A phenylalanine on the face of a helix is the most distinctive residue of this site, a flat, oily ring with glutamates nearby and a patch of leucines alongside. It belongs to thiamine-phosphate synthase from Chloroflexota, our target.

The target sequence: MKIQGIYLIIDPTLTNNRSIFDIASWALSGGVSVIQYRDKISDRSEFLENSFQLKEICDSAEIPFIVNDAVDVALLTNSYGVHLGQSDLPIDYARQILSSDQIVGLSNDGMEQAKESEHKGSDYVAVGAVFPTRSLGKSSRIPVGLKKLEQIVNRMLIPVVAIGGISEDNLYDVRKTGVASACIVSDITLSESPENKVKNLRKIWFDY

The starting design, a 75-residue minibinder: MTKKMRELLIKLYKAWLNIMDDEDSEETFEEIIELLKELKKLGEGNPDQAEFFKRIKLLFEIKLKYKKEKDDDDD

All structures and binding effects here came from computation, not measurement.

At the start, the binder's first helix laid Arg6, Leu9 and Ile10 around that ring, target Phe52, while binder Tyr13 reached target Arg44 and Asp72. The third helix brought Arg55, Ile56 and Leu59 to the region around target Leu75 and Leu76. Each round edited the best binder so far, the current lead, and was compared with it.

## Round 1: Y13D/K14S/R55Y

With Y13D/K14S/R55Y, predicted binding was greatly reduced. No reliable pose emerged. In the lead, Tyr13 had hydrogen-bonded to target Arg44 and Asp72, Lys14 had paired with target Glu49, and Arg55 had bonded to the backbone of target Leu98. An aspartate near Asp72 could be repelled, but the three edits shared the blame.

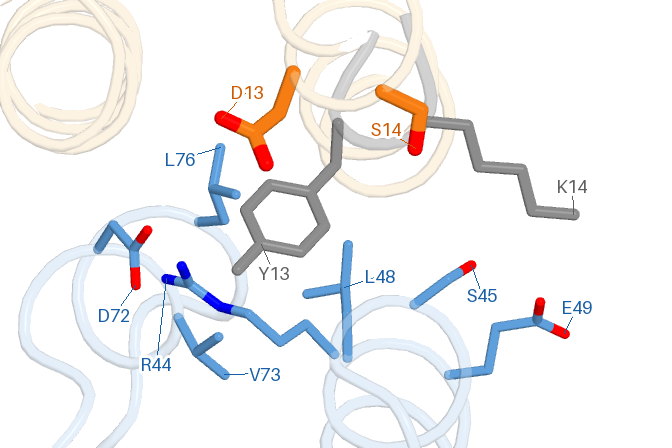
Y13D and K14S laid onto the earlier pose near target Arg44, Glu49 and Asp72, with old side chains gray, new ones orange and target residues blue. In every panel, a dashed line is a polar contact in that particular model; the discussion ignores those that don't recur across predictions.

## Round 2: L35F

L35F left predicted binding essentially unchanged. This position on the second helix made no lasting contact with the target as either leucine or phenylalanine, so the larger ring apparently had nothing to offer.

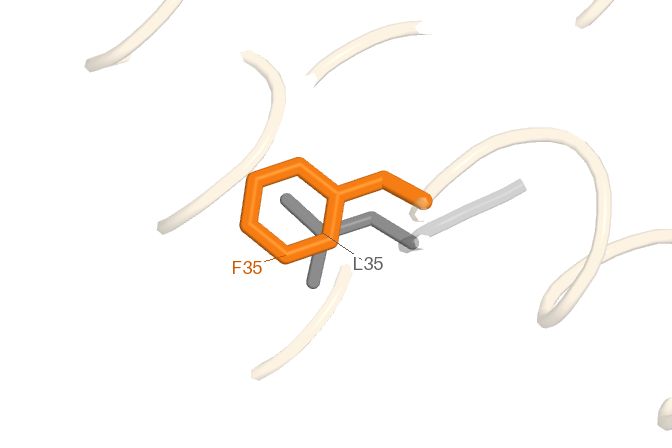
L35F, with no target residue close enough to draw.

## Round 3: K63E

K63E improved predicted binding and became the current lead. Lys63, on the third helix, had only grazed target Asp72. The glutamate hydrogen-bonded to target Tyr93, and elsewhere binder Tyr13 gained contact with target Val73, and binder Phe52 with target Leu76. Placing one acid near another, Asp72, would normally be a cost; the new bond and added packing presumably outweighed it.

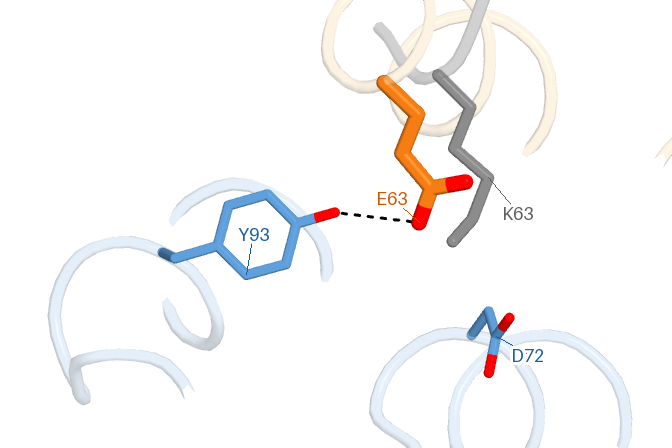
K63E with target Asp72 and Tyr93, the old binder laid onto the new pose.

## Round 4: R6I/D21I/D73A

Predicted binding stayed about level with R6I/D21I/D73A, and the lead was kept. Isoleucine at position 6 still touched target Phe52 but gave up arginine's salt bridge to target Glu56, suggesting that this charge pair was dispensable. Binder positions 21 and 73 had no steady partner before or after.

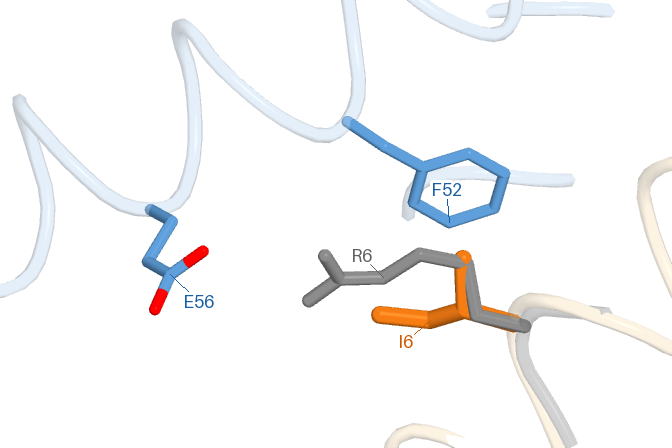
R6I beside target Phe52 and Glu56.

## Round 5: R6E/R55F/L58G

R6E/R55F/L58G sharply reduced predicted binding. The complex could not be placed with confidence. Glu6 would bring a like charge toward target Glu56, and Phe55 could not replace arginine's hydrogen bonds to the backbone of target Ile97 and Leu98. Leu58 had only brushed target Gln96, but glycine tends to loosen a helix. Any of these might have mattered.

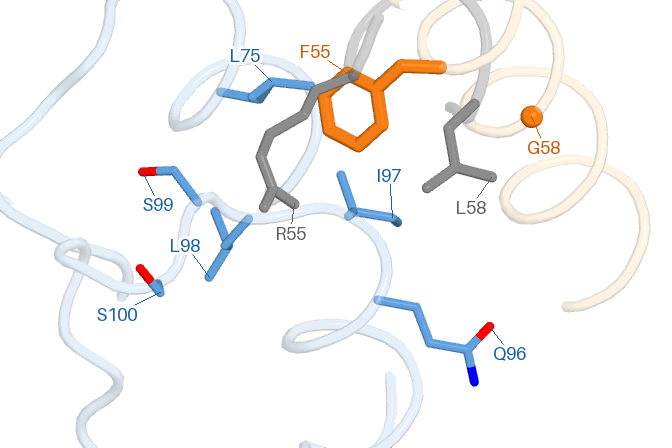
R55F and L58G near target Leu75 and the stretch from Gln96 to Ser100.

## Round 6: F60V

The single edit F60V brought a large reduction in predicted binding. Phe60 had touched target Leu76 in the starting design, but it had no steady target contact in the current lead, and neither did valine. What changed was that binder Arg55 lost its packing and backbone hydrogen bond with target Leu98. The big ring may have braced the third helix, holding Arg55 in position indirectly.

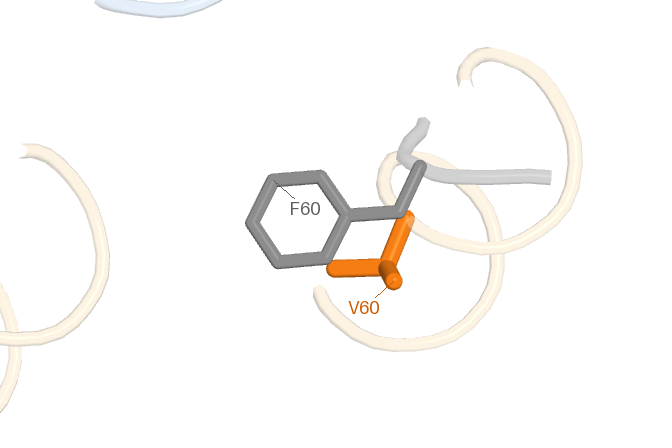
F60V, with no target residue within drawing range.

## Round 7: L17I/R55L/E63P

For L17I/R55L/E63P, predicted binding was heavily reduced. The binder settled into a different pose. Ile17 kept contact with target Arg44 but lost Ser45. Leu55 lay against target Leu75 and Ile97 without arginine's backbone bonds, and Pro63 lost the bond to target Tyr93. Proline also disrupts helices, so the loss could not be assigned to one edit.

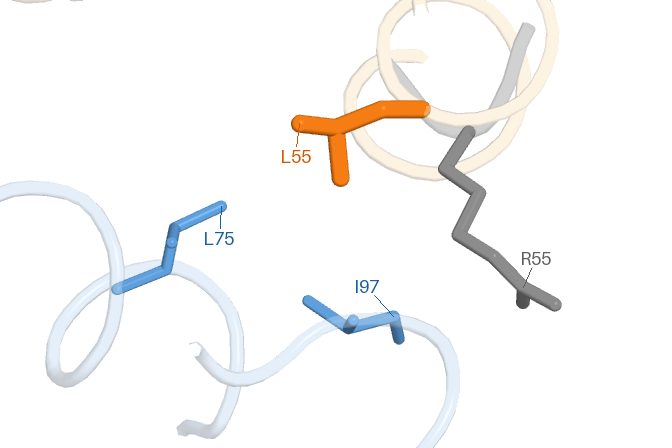
R55L with target Leu75 and Ile97, the old binder laid onto the new pose.

## Round 8: L9E/F52L/I56A

L9E/F52L/I56A reduced predicted binding severely. No dependable pose was found. All three positions had made oily contacts: Leu9 with target Phe52, the binder's own Phe52 with target Leu75 and Leu76, and Ile56 with Leu76. Adding a charge while shrinking two side chains plausibly undermined that packing, though their separate effects were hidden.

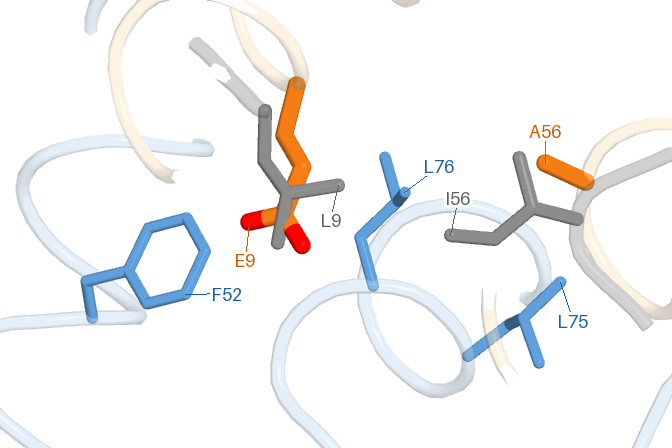
L9E and I56A near target Phe52, Leu75 and Leu76.

## Round 9: I56K

On its own, I56K left predicted binding far lower. Again the pose was uncertain. Isoleucine had rested against target Leu76, and a lysine there would probably have to shed water with no acid to compensate. This round tied a large loss directly to position 56.

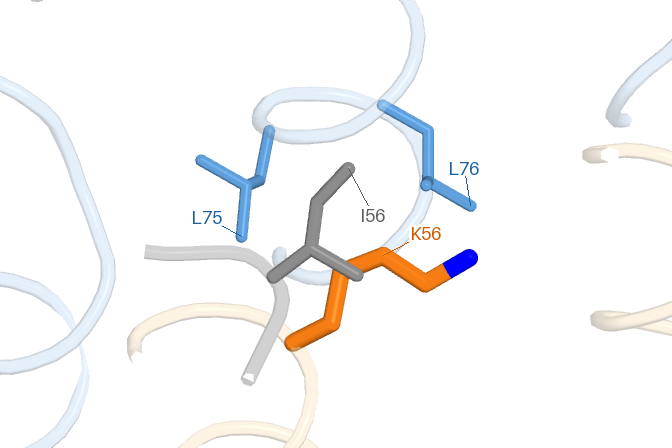
I56K beside target Leu75 and Leu76.

## Round 10: Y66L

Predicted binding improved with Y66L, which was carried forward. Neither side chain at this third-helix position touched the target consistently, so the contacts did not explain the gain. Leucine favors helices and may have steadied the binder.

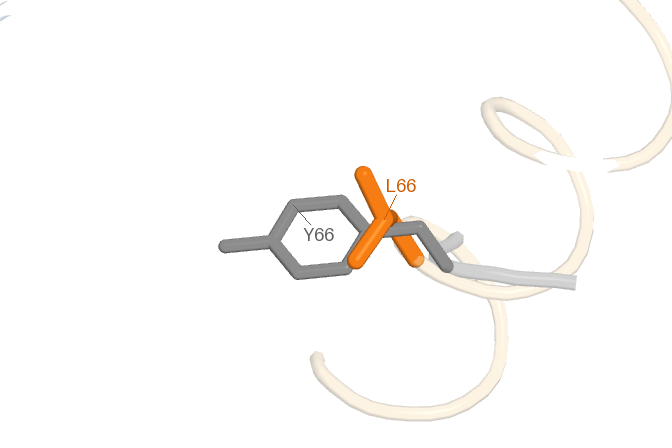
Y66L, with no target residue near enough to show.

## Round 11: R6I

R6I by itself made no real difference to predicted binding and was not adopted. The contact with target Phe52 survived, while the salt bridge to target Glu56 and binder Tyr13's contact with target Val73 disappeared. As in round 4, a nonpolar surface against the ring seemed sufficient.

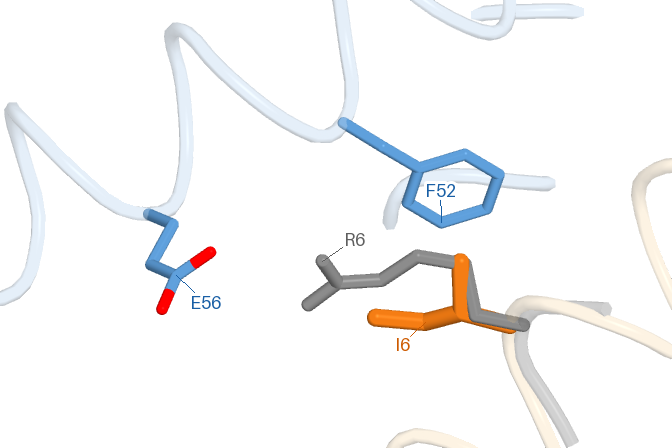
R6I with target Phe52 and Glu56.

## Round 12: Y13Q/F52Y/I56F

A steep reduction in predicted binding followed Y13Q/F52Y/I56F. Gln13 still hydrogen-bonded to target Asp72 and reached the backbone of Arg44, but no longer touched Ser45 or Val73. Binder Tyr52 and Phe56 both met target Leu75 and Leu76. Nearby contacts shifted too: binder Leu58 gained target Gln96 as binder Ile62 lost it. Perhaps glutamine filled tyrosine's space poorly, or the bulkier third helix sat less snugly. Keeping hydrogen bonds was not enough.

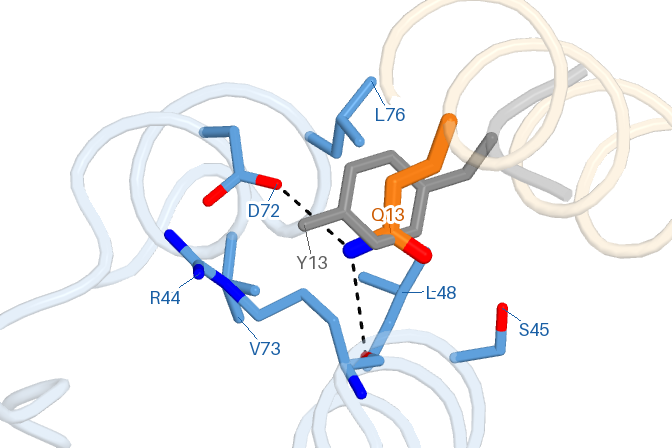
Y13Q among target Arg44, Ser45, Leu48, Asp72, Val73 and Leu76.

## Round 13: R6S/R55E/I56V

R6S/R55E/I56V gave much reduced predicted binding. It yielded no trustworthy pose. Serine offered little surface to target Phe52, and valine less than isoleucine to target Leu76. Glutamate at 55 could not donate hydrogen bonds to backbone carbonyls as arginine can, making it one likely contributor.

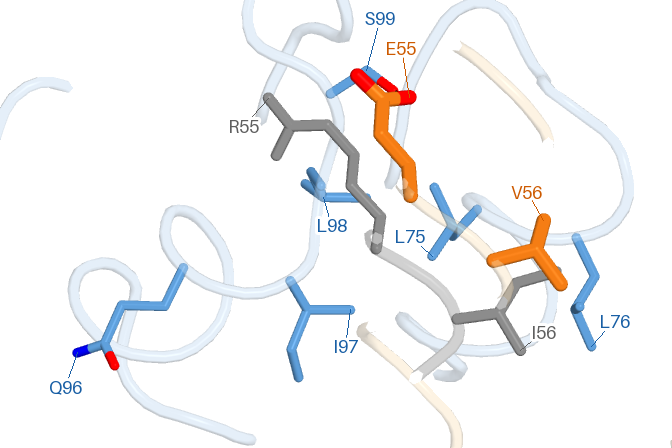
R55E and I56V near target Leu75, Leu76, Ile97 and Leu98.

## Round 14: R6Y/R55Q/I56T

Under R6Y/R55Q/I56T, predicted binding was strongly reduced. The binder's placement remained unresolved. Tyr6 gave up the charge facing target Glu56, and Thr56 brought a hydroxyl toward target Leu76. Gln55 could donate hydrogen bonds but was shorter than arginine and possibly fell short of the target's Leu98 loop. The causes were again entangled.

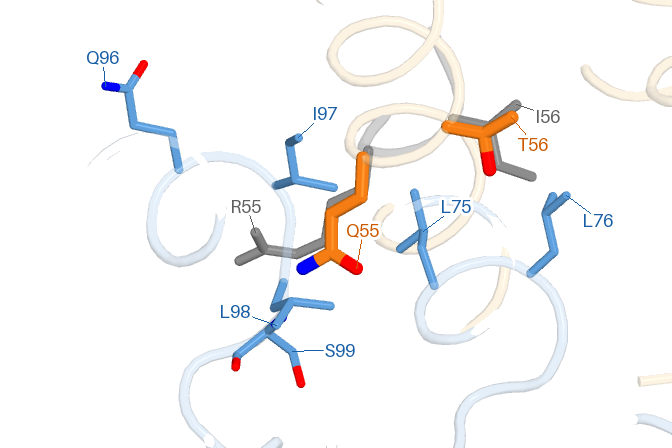
R55Q and I56T near target Leu75, Leu76, Ile97 and Leu98.

## Round 15: K3R

With K3R, predicted binding was effectively unchanged, so the lead stood. The swap kept a positive charge at a first-helix position with no regular target partner. Binder Tyr13 lost contact with target Val73, at no apparent cost.

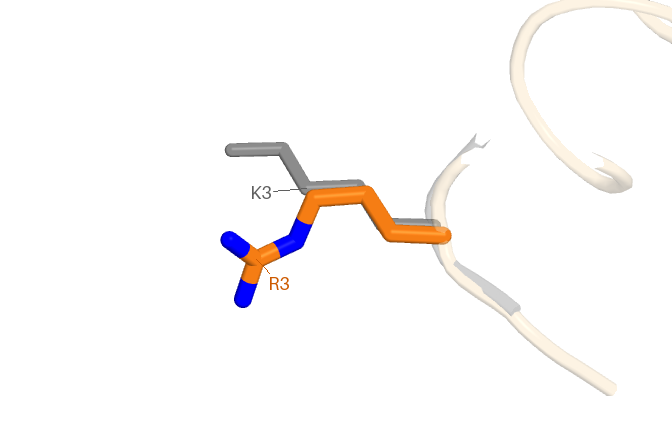
K3R, with no target residue close enough to appear.

## Round 16: K3R/N18K/F52L

K3R/N18K/F52L improved predicted binding and took over as the current lead. Positions 3 and 18 stayed clear of the target, while Leu52 kept the contact with target Leu75 and dropped that with Leu76. The contacts offered no clear explanation. K3R alone had been neutral, which hinted at the other edits or the combination. Leucine at 52 was evidently tolerable, so round 8's loss more likely involved L9E or I56A.

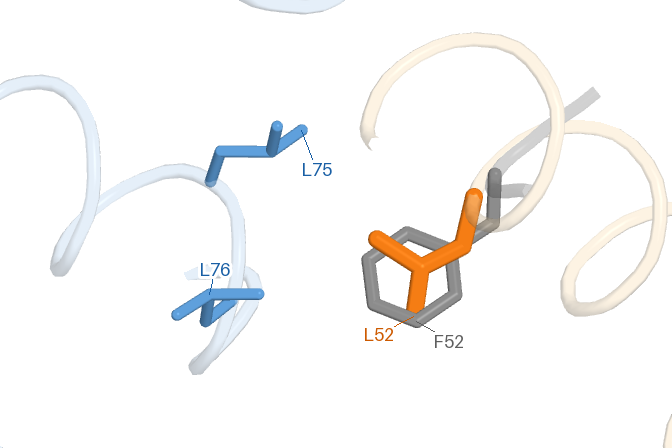
F52L beside target Leu75 and Leu76.

## The final design

That last lead was the best overall, carrying K3R/N18K/F52L/K63E/Y66L. Its predicted binding was greatly improved over the start, and its modelled interface was confident, now including a salt bridge from binder Asp21 to target Arg44.

The final sequence: MTRKMRELLIKLYKAWLKIMDDEDSEETFEEIIELLKELKKLGEGNPDQAELFKRIKLLFEIELKLKKEKDDDDD

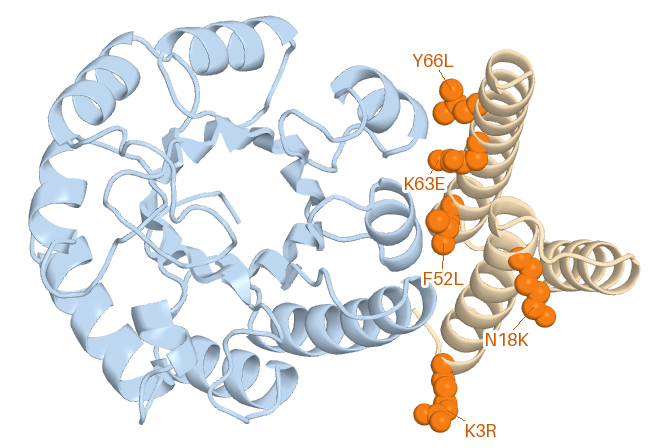
The final complex, target pale blue and binder pale orange, with side chains that differ from the start as orange spheres.

## What this target wants

On the binder's first helix, the predictions favored nonpolar surface around target Phe52, supplied by Leu9, Ile10 and either arginine or isoleucine at 6. The best design kept Tyr13, combining a broad ring with a hydrogen bond to target Asp72, and Lys14 opposite target Glu49.

On the third helix, they favored Ile56 against target Leu76, with Leu52 and Leu59 covering Leu75, and Arg55 bonding to the backbone of target Ile97 and Leu98. Glu63 suited target Tyr93. Behind the interface, the preferred residues were the bulky Phe60 and a leucine at 66.

The clearest things to avoid were lysine at 56 and shrinking Phe60 to valine, each of which greatly reduced predicted binding alone. Every variant replacing Tyr13 or Arg55 also fared badly, though always alongside other edits, so the predictions favored keeping both without proving either indispensable.